Client: A tyrosine sits on a strand of my target, an SH3 domain-containing protein from Sphingomonas, at the site where my 86-residue minibinder is modelled.

The target sequence is: MLDPLTHAVRRDIADIRLAEHVFAPHYVAPMERRIAVATVLCGDRDDGAVPIATLSKGDRFDVLDISGATAWGIAVKAGLVGYVAIAAIEGLSV

The starting binder is: MIKLAFKEIKKIKKENGRLKIYYSVIIIDKDGDEIIIDFILYLYEDNGLKRINLDDADIDIEEYKKYKRVIRIFIKKVFKFWLKIQ

Predicted starting complex, target first:
Amino acid sequence: MLDPLTHAVRRDIADIRLAEHVFAPHYVAPMERRIAVATVLCGDRDDGAVPIATLSKGDRFDVLDISGATAWGIAVKAGLVGYVAIAAIEGLSV
Amino acid sequence: MIKLAFKEIKKIKKENGRLKIYYSVIIIDKDGDEIIIDFILYLYEDNGLKRINLDDADIDIEEYKKYKRVIRIFIKKVFKFWLKIQ
Repeated sequence: MLDPLTHAVRRDIADIRLAEHVFAPHYVAPMERRIAVATVLCGDRDDGAVPIATLSKGDRFDVLDISGATAWGIAVKAGLVGYVAIAAIEGLSV
Repeated sequence: MIKLAFKEIKKIKKENGRLKIYYSVIIIDKDGDEIIIDFILYLYEDNGLKRINLDDADIDIEEYKKYKRVIRIFIKKVFKFWLKIQ
């Protein structure tokens, strides 16, 4: 099984680029965005979230899922997968 | 080597904002036997994100387990084509 901290795979959905290697009910195409304001990348959803990296303005974040106020995706520079507040991502804040 | 030898689109429908594609495929297994598998792919958007989902309700469970990797490679190809024509 691929490491979910470095490969965009969950029980319900996975990055389409991994389809040859992982099985998921749904696949999603990454939506490239940039971080608009410095924020944290967390390893889990909002409850009990553990920060795993700090993201700077202008950093690339490939969005794979949006649920409520949180996006799941890939922090490309860091090589890490996790959750970011949509308020910090270009074009996703209300 | 297990190989997808043939594919045919039986029907295309638009359903509840989703594109529903009925496929029939022929897979050649490693023994050279031809296996016919019918399945449905859904292509859709969710919060601006483009997604694909396999409806395996009518696939024999043992056939799916055996050929799932080949089917998922095919899914990726279908998805890539759909993304290109958007």

How do they meet?

Consultant: That tyrosine is the target's Tyr27. The binder's fourth strand pairs with the backbone at target Tyr27 and Ala29, while the binder's helix lies against target Ile16 through Phe23. Every structure and outcome here comes from prediction, not laboratory measurement.

Client: I substitute only binder residues and compare each design with the template, the best so far. What about Ile52→Val/Leu54→Pro/Arg72→Gly? Ile52 pairs with and packs against target Tyr27, Leu54 grazes target Pro25, and helical Arg72 rests on target Ala19 and Phe23.

Consultant: The combination is predicted to be tolerated, without gain, so the template stays. Val52 keeps the backbone bond and meets target Ile16, Pro54 takes over packing on Tyr27, and Gly72 makes little contact. Gains and losses may cancel.

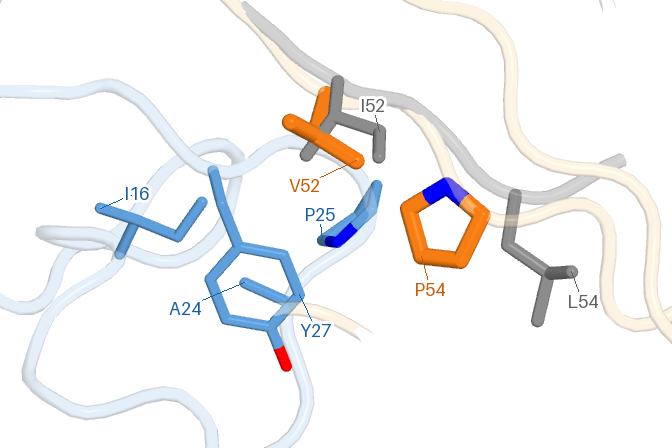
Ile52→Val and Leu54→Pro near target Ile16, Pro25 and Tyr27, with old side chains gray, new ones orange and target residues blue. Here and below, any dashes link polar atoms that lie close in one sampled model; some don't hold up in repeat predictions, and the text doesn't count them.

Client: And Val25→Leu, on the second strand, where valine has no steady target contact?

Consultant: The predicted effect is neutral. Leucine stays out of the interface too, which probably explains it.

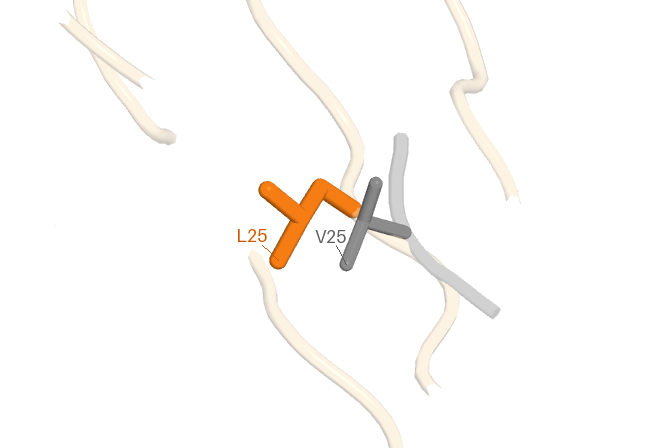
Val25→Leu, with no target residue near enough to draw.

Client: Consider Leu54→Gln/Arg69→Ala/Lys76→Arg. Leu54 brushes target Pro25, and Arg69 target Glu20. Lys76, on the helix, packs against target Ile16, Arg17 and Glu20, bonds to Arg17's backbone and forms a salt bridge with Glu20.

Consultant: This is predicted to weaken binding greatly. Gln54 still brushes Pro25, and Ala69 loses contact. Arg76 keeps the salt bridge but not the backbone bond, so charge alone may not suffice, though any of the three could be responsible.

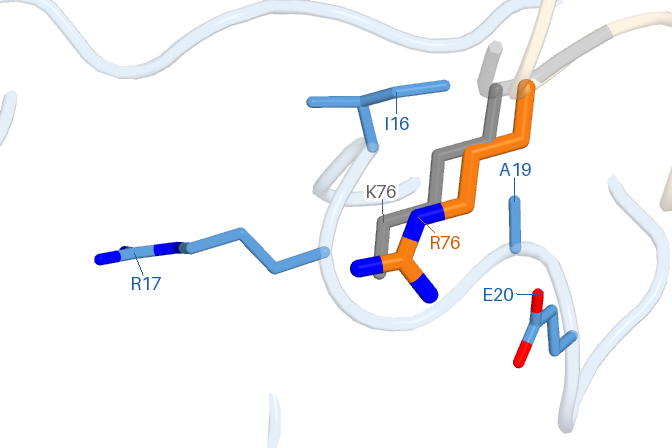
Lys76→Arg beside target Ile16, Arg17, Ala19 and Glu20.

Client: What of Ile73→Val/Lys76→Glu/Leu83→Glu? Lys76's helix neighbors Ile73 and Leu83 cover target Glu20 and Ala29, respectively.

Consultant: The predicted effect is strongly negative. Val73 and Glu83 lose contact, and Glu76 only skims target Ile16. An acid replacing Glu20's salt-bridge partner plausibly repels it, but the lost packing may also matter.

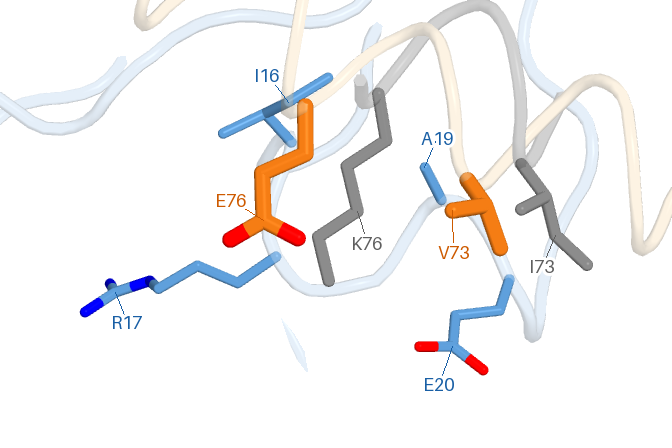
Lys76→Glu and Ile73→Val near target Ile16, Arg17, Ala19 and Glu20.

Client: Lys50→Arg? This strand residue bonds backbone to backbone with target Ala29.

Consultant: It is predicted to impair binding. Arg50 makes the same bond, so the contacts don't explain why.

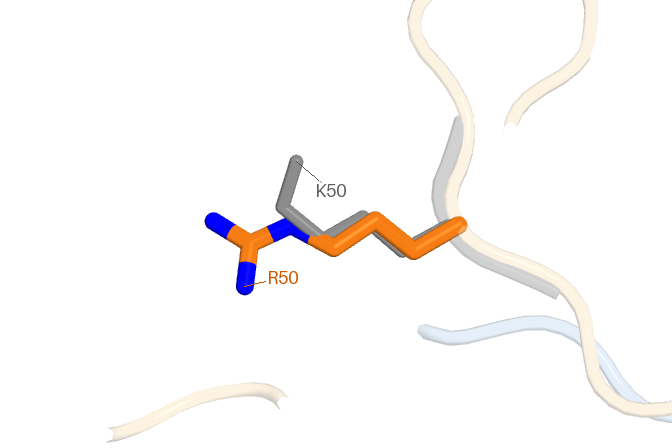
Lys50→Arg, with no target residue within drawing range.

Client: How about Leu54→Pro alone, where leucine just reaches target Pro25?

Consultant: That is predicted to destabilize the complex severely. Pro54 only grazes target Ala24, Pro25 and Tyr27. Proline restricts the backbone and lacks an amide hydrogen, a cost that may go unpaid without firm packing.

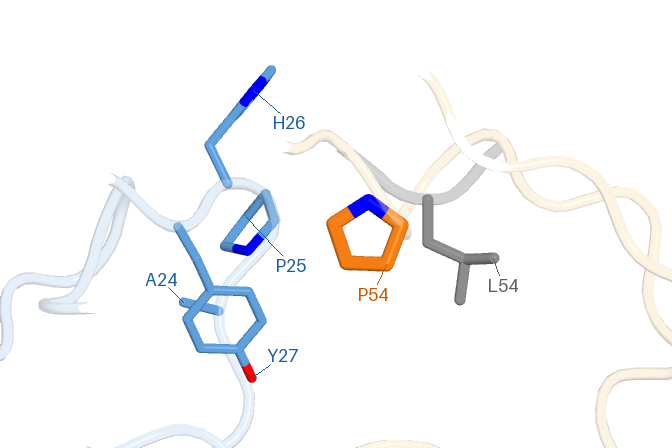
Leu54→Pro beside target Ala24, Pro25, His26 and Tyr27.

Client: And Phe79→Tyr? From the helix, the ring lies on target Ile16, Val28 and Ala29.

Consultant: The substitution is predicted to be very damaging. Tyr79 retains only Ile16, and despite new contacts elsewhere, binder Tyr44 and Ile52 stop packing on target His26 and Tyr27. This nonpolar patch probably accommodates a hydroxyl poorly.

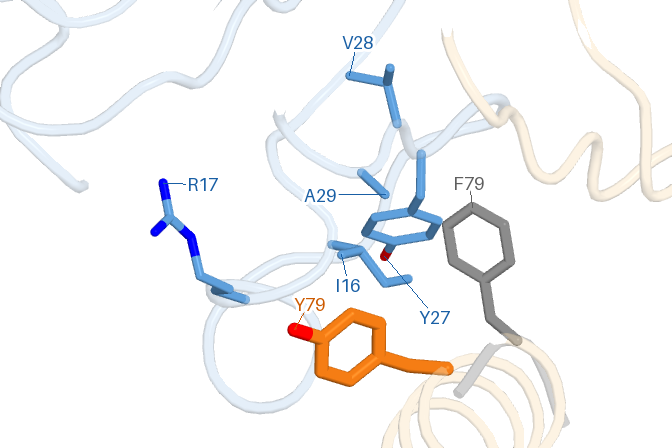
Phe79→Tyr among target Ile16, Arg17, Tyr27, Val28 and Ala29.

Client: Take Asn53→Val/Arg72→Met/Ile73→Arg. Asn53, on the pairing strand, bonds to target Pro25's backbone and packs on His26. Arg72 touches target Ala19 and Phe23, and Ile73 target Glu20.

Consultant: Together they are predicted to impair binding heavily. Arg73 gains a salt bridge with Glu20, and Met72 trades Phe23 for target Tyr27. Val53 keeps His26, but its side chain cannot hydrogen-bond. That loss may contribute, though it isn't isolated.

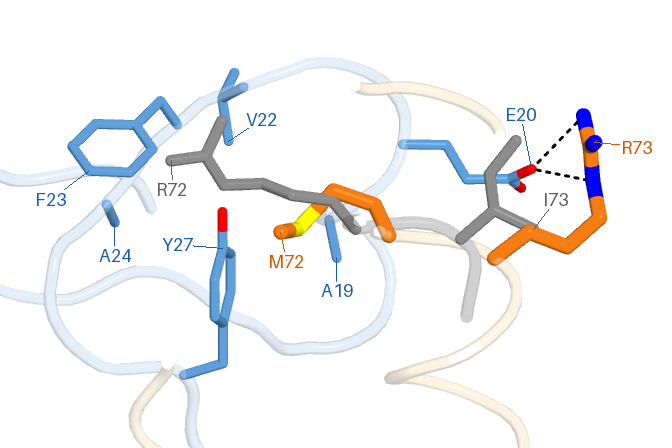
Arg72→Met and Ile73→Arg near target Ala19, Glu20, Phe23 and Tyr27.

Client: What does Phe79→Lys do, replacing the ring over target Ile16, Val28 and Ala29?

Consultant: It is predicted to weaken binding sharply. Like tyrosine, lysine holds only Ile16, and the same packing on target His26 and Tyr27 disappears. Both results suggest this patch prefers a wholly nonpolar partner.

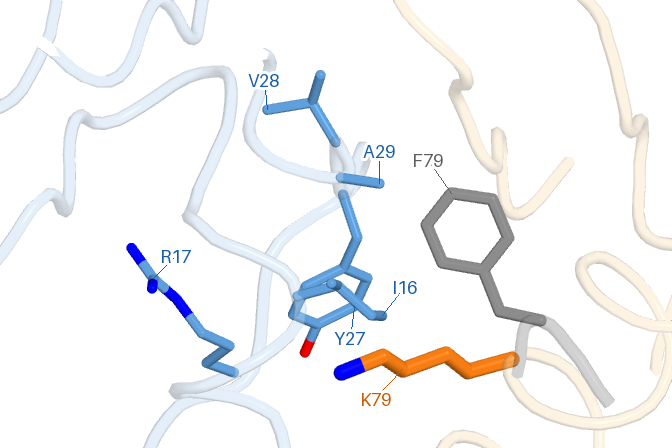
Phe79→Lys among target Ile16, Arg17, Tyr27, Val28 and Ala29.

Client: Consider Lys3→Arg/Arg51→Lys/Asp56→Leu. Lys3, on the first strand, and Asp56, in a loop, lack steady target contacts. Arg51, on the pairing strand, packs against target Ile13 and Val28 and forms a salt bridge with Asp65.

Consultant: These are predicted to improve binding, and this design becomes the template. Arg3 makes no steady contact, Lys51 preserves arginine's partners, and Leu56 reaches target Phe23. Covering that ring with a nonpolar side chain could help, but the credit can't be divided.

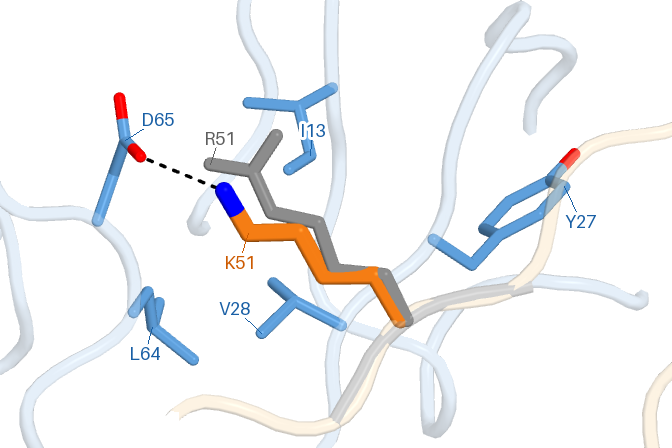
Arg51→Lys with target Ile13, Val28 and Asp65.

Client: On that template, Tyr44→Ser/Ile52→Leu/Arg72→Leu? Tyr44, on the third strand, packs on and hydrogen-bonds to target His26, and Ile52 lies against target Tyr27. Arg72 now bonds to the backbone of target Ala19 and Val22, packing on them and Phe23.

Consultant: The set is predicted to destabilize the complex. Ser44 loses His26, Leu52 keeps only its backbone bond, and Leu72 touches Ala19 and Tyr27 without hydrogen bonds. Binder Ile75 also reaches Tyr27, but apparently doesn't compensate.

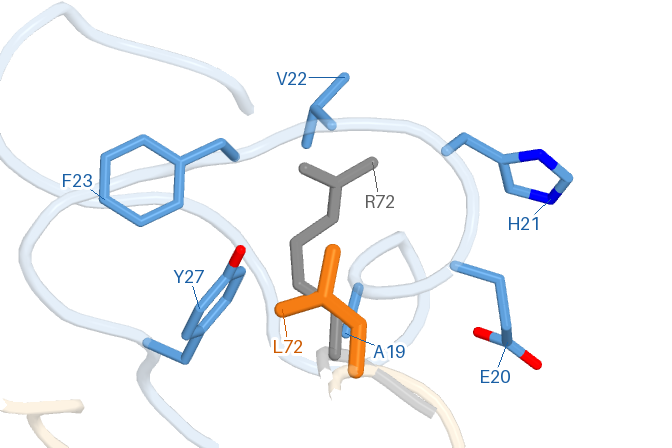
Arg72→Leu near target Ala19, Val22, Phe23 and Tyr27.

Client: What about Asn53→Asp/Arg72→Lys/Lys76→Ile? The originals bond to the target backbone at Pro25, at Ala19 and Val22, and at Arg17, respectively.

Consultant: The predicted effect is severely negative. No reliable bound arrangement emerges, so new contacts are unknown. Chemically, aspartate lacks asparagine's side-chain donor, and isoleucine cannot form a salt bridge with target Glu20; either might contribute.

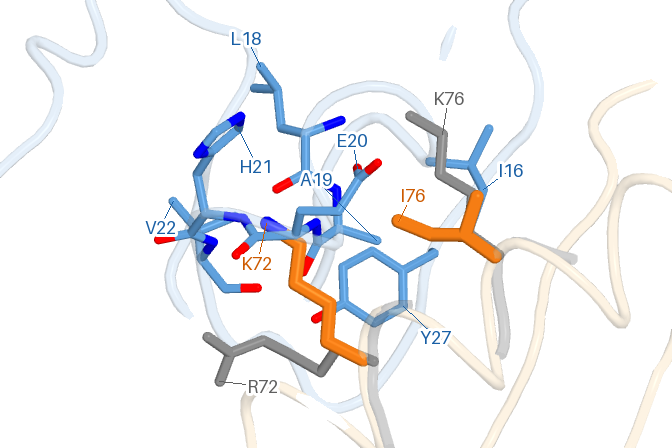
Arg72→Lys and Lys76→Ile, laid onto the template's pose, near target Ile16, Ala19, Glu20 and Val22.

Client: And Tyr44→Trp/Arg72→Lys/Leu83→Gln? Tyr44 holds target His26, Arg72 spans target Ala19, Val22 and Phe23, and Leu83 covers target Ala29.

Consultant: That is predicted to be highly damaging. Trp44 still packs on His26, Lys72 on Ala19 and Phe23, and Gln83 on Ala29. However, the hydrogen bonds from 44 and 72 vanish, and binder Leu56 leaves Phe23. Those losses probably add up.

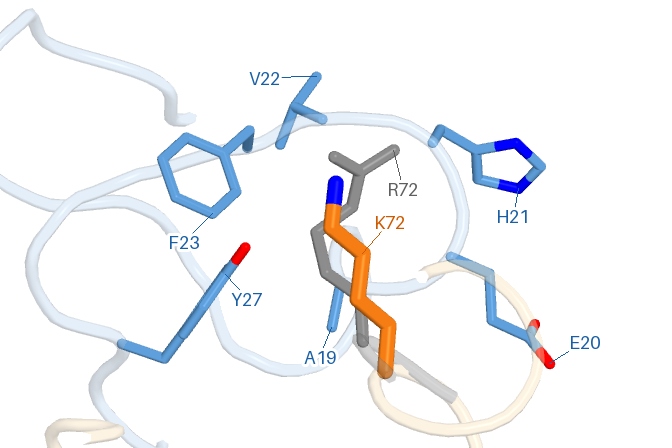
Arg72→Lys near target Ala19, Glu20, Val22 and Phe23.

Client: Arg72→Lys by itself, where arginine bonds to the backbone of target Ala19 and Val22?

Consultant: Alone, it is predicted to impair binding, though less severely. Lys72 keeps the Val22 bond but not the Ala19 one, and binder Lys76 loses target Ile16 and Arg17. Arginine's branched tip may seat the helix better here, although glycine is tolerated in the earlier combination.

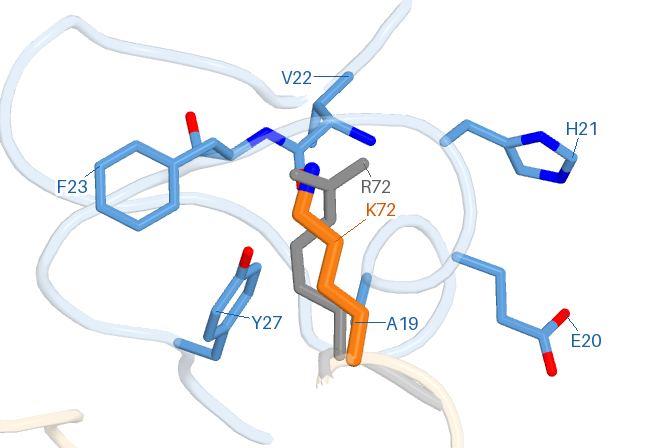
Arg72→Lys alone, beside target Ala19, Val22 and Phe23.

Client: What about Leu54→Pro on this template, where leucine again just grazes target Pro25?

Consultant: Here it is predicted to strengthen binding, and it joins the template. Pro54 packs on target Tyr27, although binder Leu56 and Tyr64 leave target Phe23. Proline rings sit well against aromatics. That packing also appears in the tolerated combination but not in the damaging single substitution, so the surrounding sequence may decide whether proline fits.

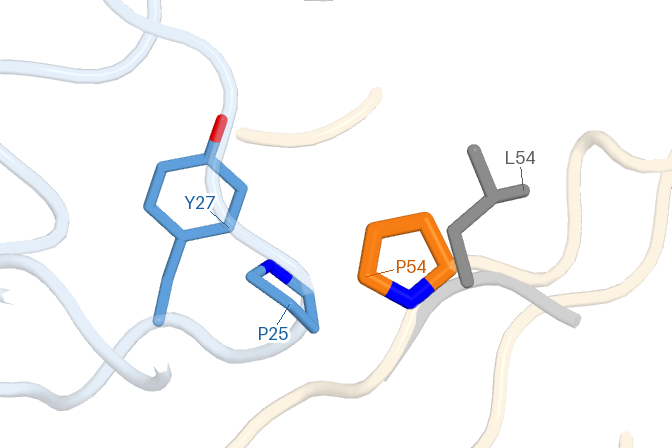
Leu54→Pro with target Pro25 and Tyr27.

Client: And Leu49→Ile? This strand leucine nestles among target Val28, Met31, Val63, Leu64, Asp65 and Ile66.

Consultant: It is predicted to leave binding about the same, so the template keeps leucine. Ile49 loses Val28 and Val63 but retains the rest, apparently enough nonpolar contact.

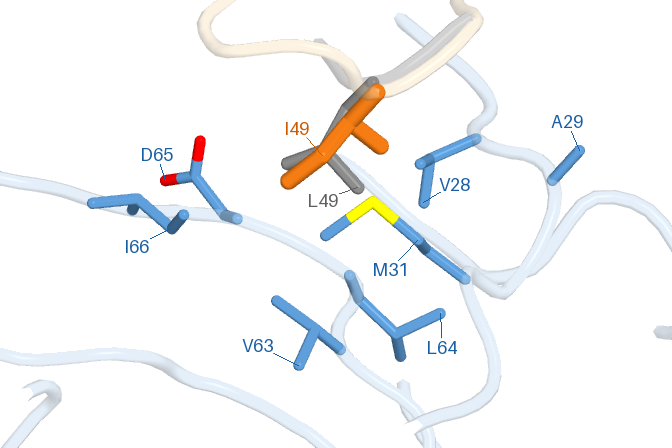
Leu49→Ile amid target Val28, Met31, Val63, Leu64, Asp65 and Ile66.

Client: Which design is best overall?

Consultant: The one carrying Lys3→Arg/Arg51→Lys/Leu54→Pro/Asp56→Leu. It is predicted to bind far better than the start, with a confidently modelled interface.

Its sequence is: MIRLAFKEIKKIKKENGRLKIYYSVIIIDKDGDEIIIDFILYLYEDNGLKKINPDLADIDIEEYKKYKRVIRIFIKKVFKFWLKIQ

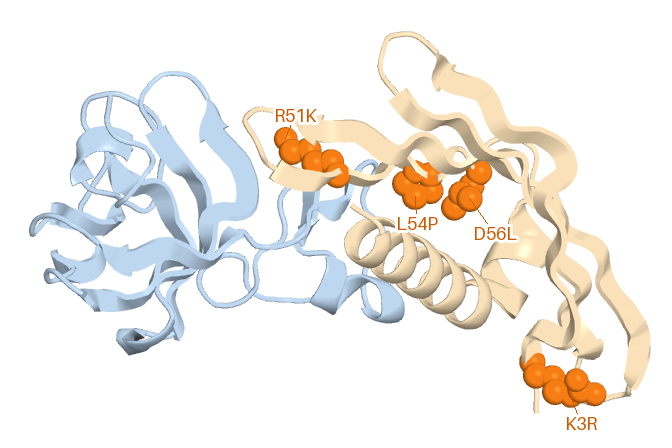
The final complex, with the target pale blue, the binder pale orange and side chains differing from the start as orange spheres.

Client: So what does this target want?

Consultant: The predictions favor a strand whose backbone at binder positions 50 and 52 pairs with target Ala29 and Tyr27. Around it, they favor leucine or isoleucine at 49 in the patch by target Met31, a positive side chain at 51 facing target Asp65, and proline at 54 provided it packs on Tyr27. On the helix, they favor Phe79 over target Ile16, Val28 and Ala29, and arginine over lysine at 72.

The best design also keeps Tyr44 and Asn53 bonding to target His26 and Pro25, Lys76 paired with target Glu20, and nonpolar Ile73 and Leu83, though these are only ever changed in combinations. The predictions argue against polar or charged groups at 79, arginine at 50, and probably any loss of lysine at 76.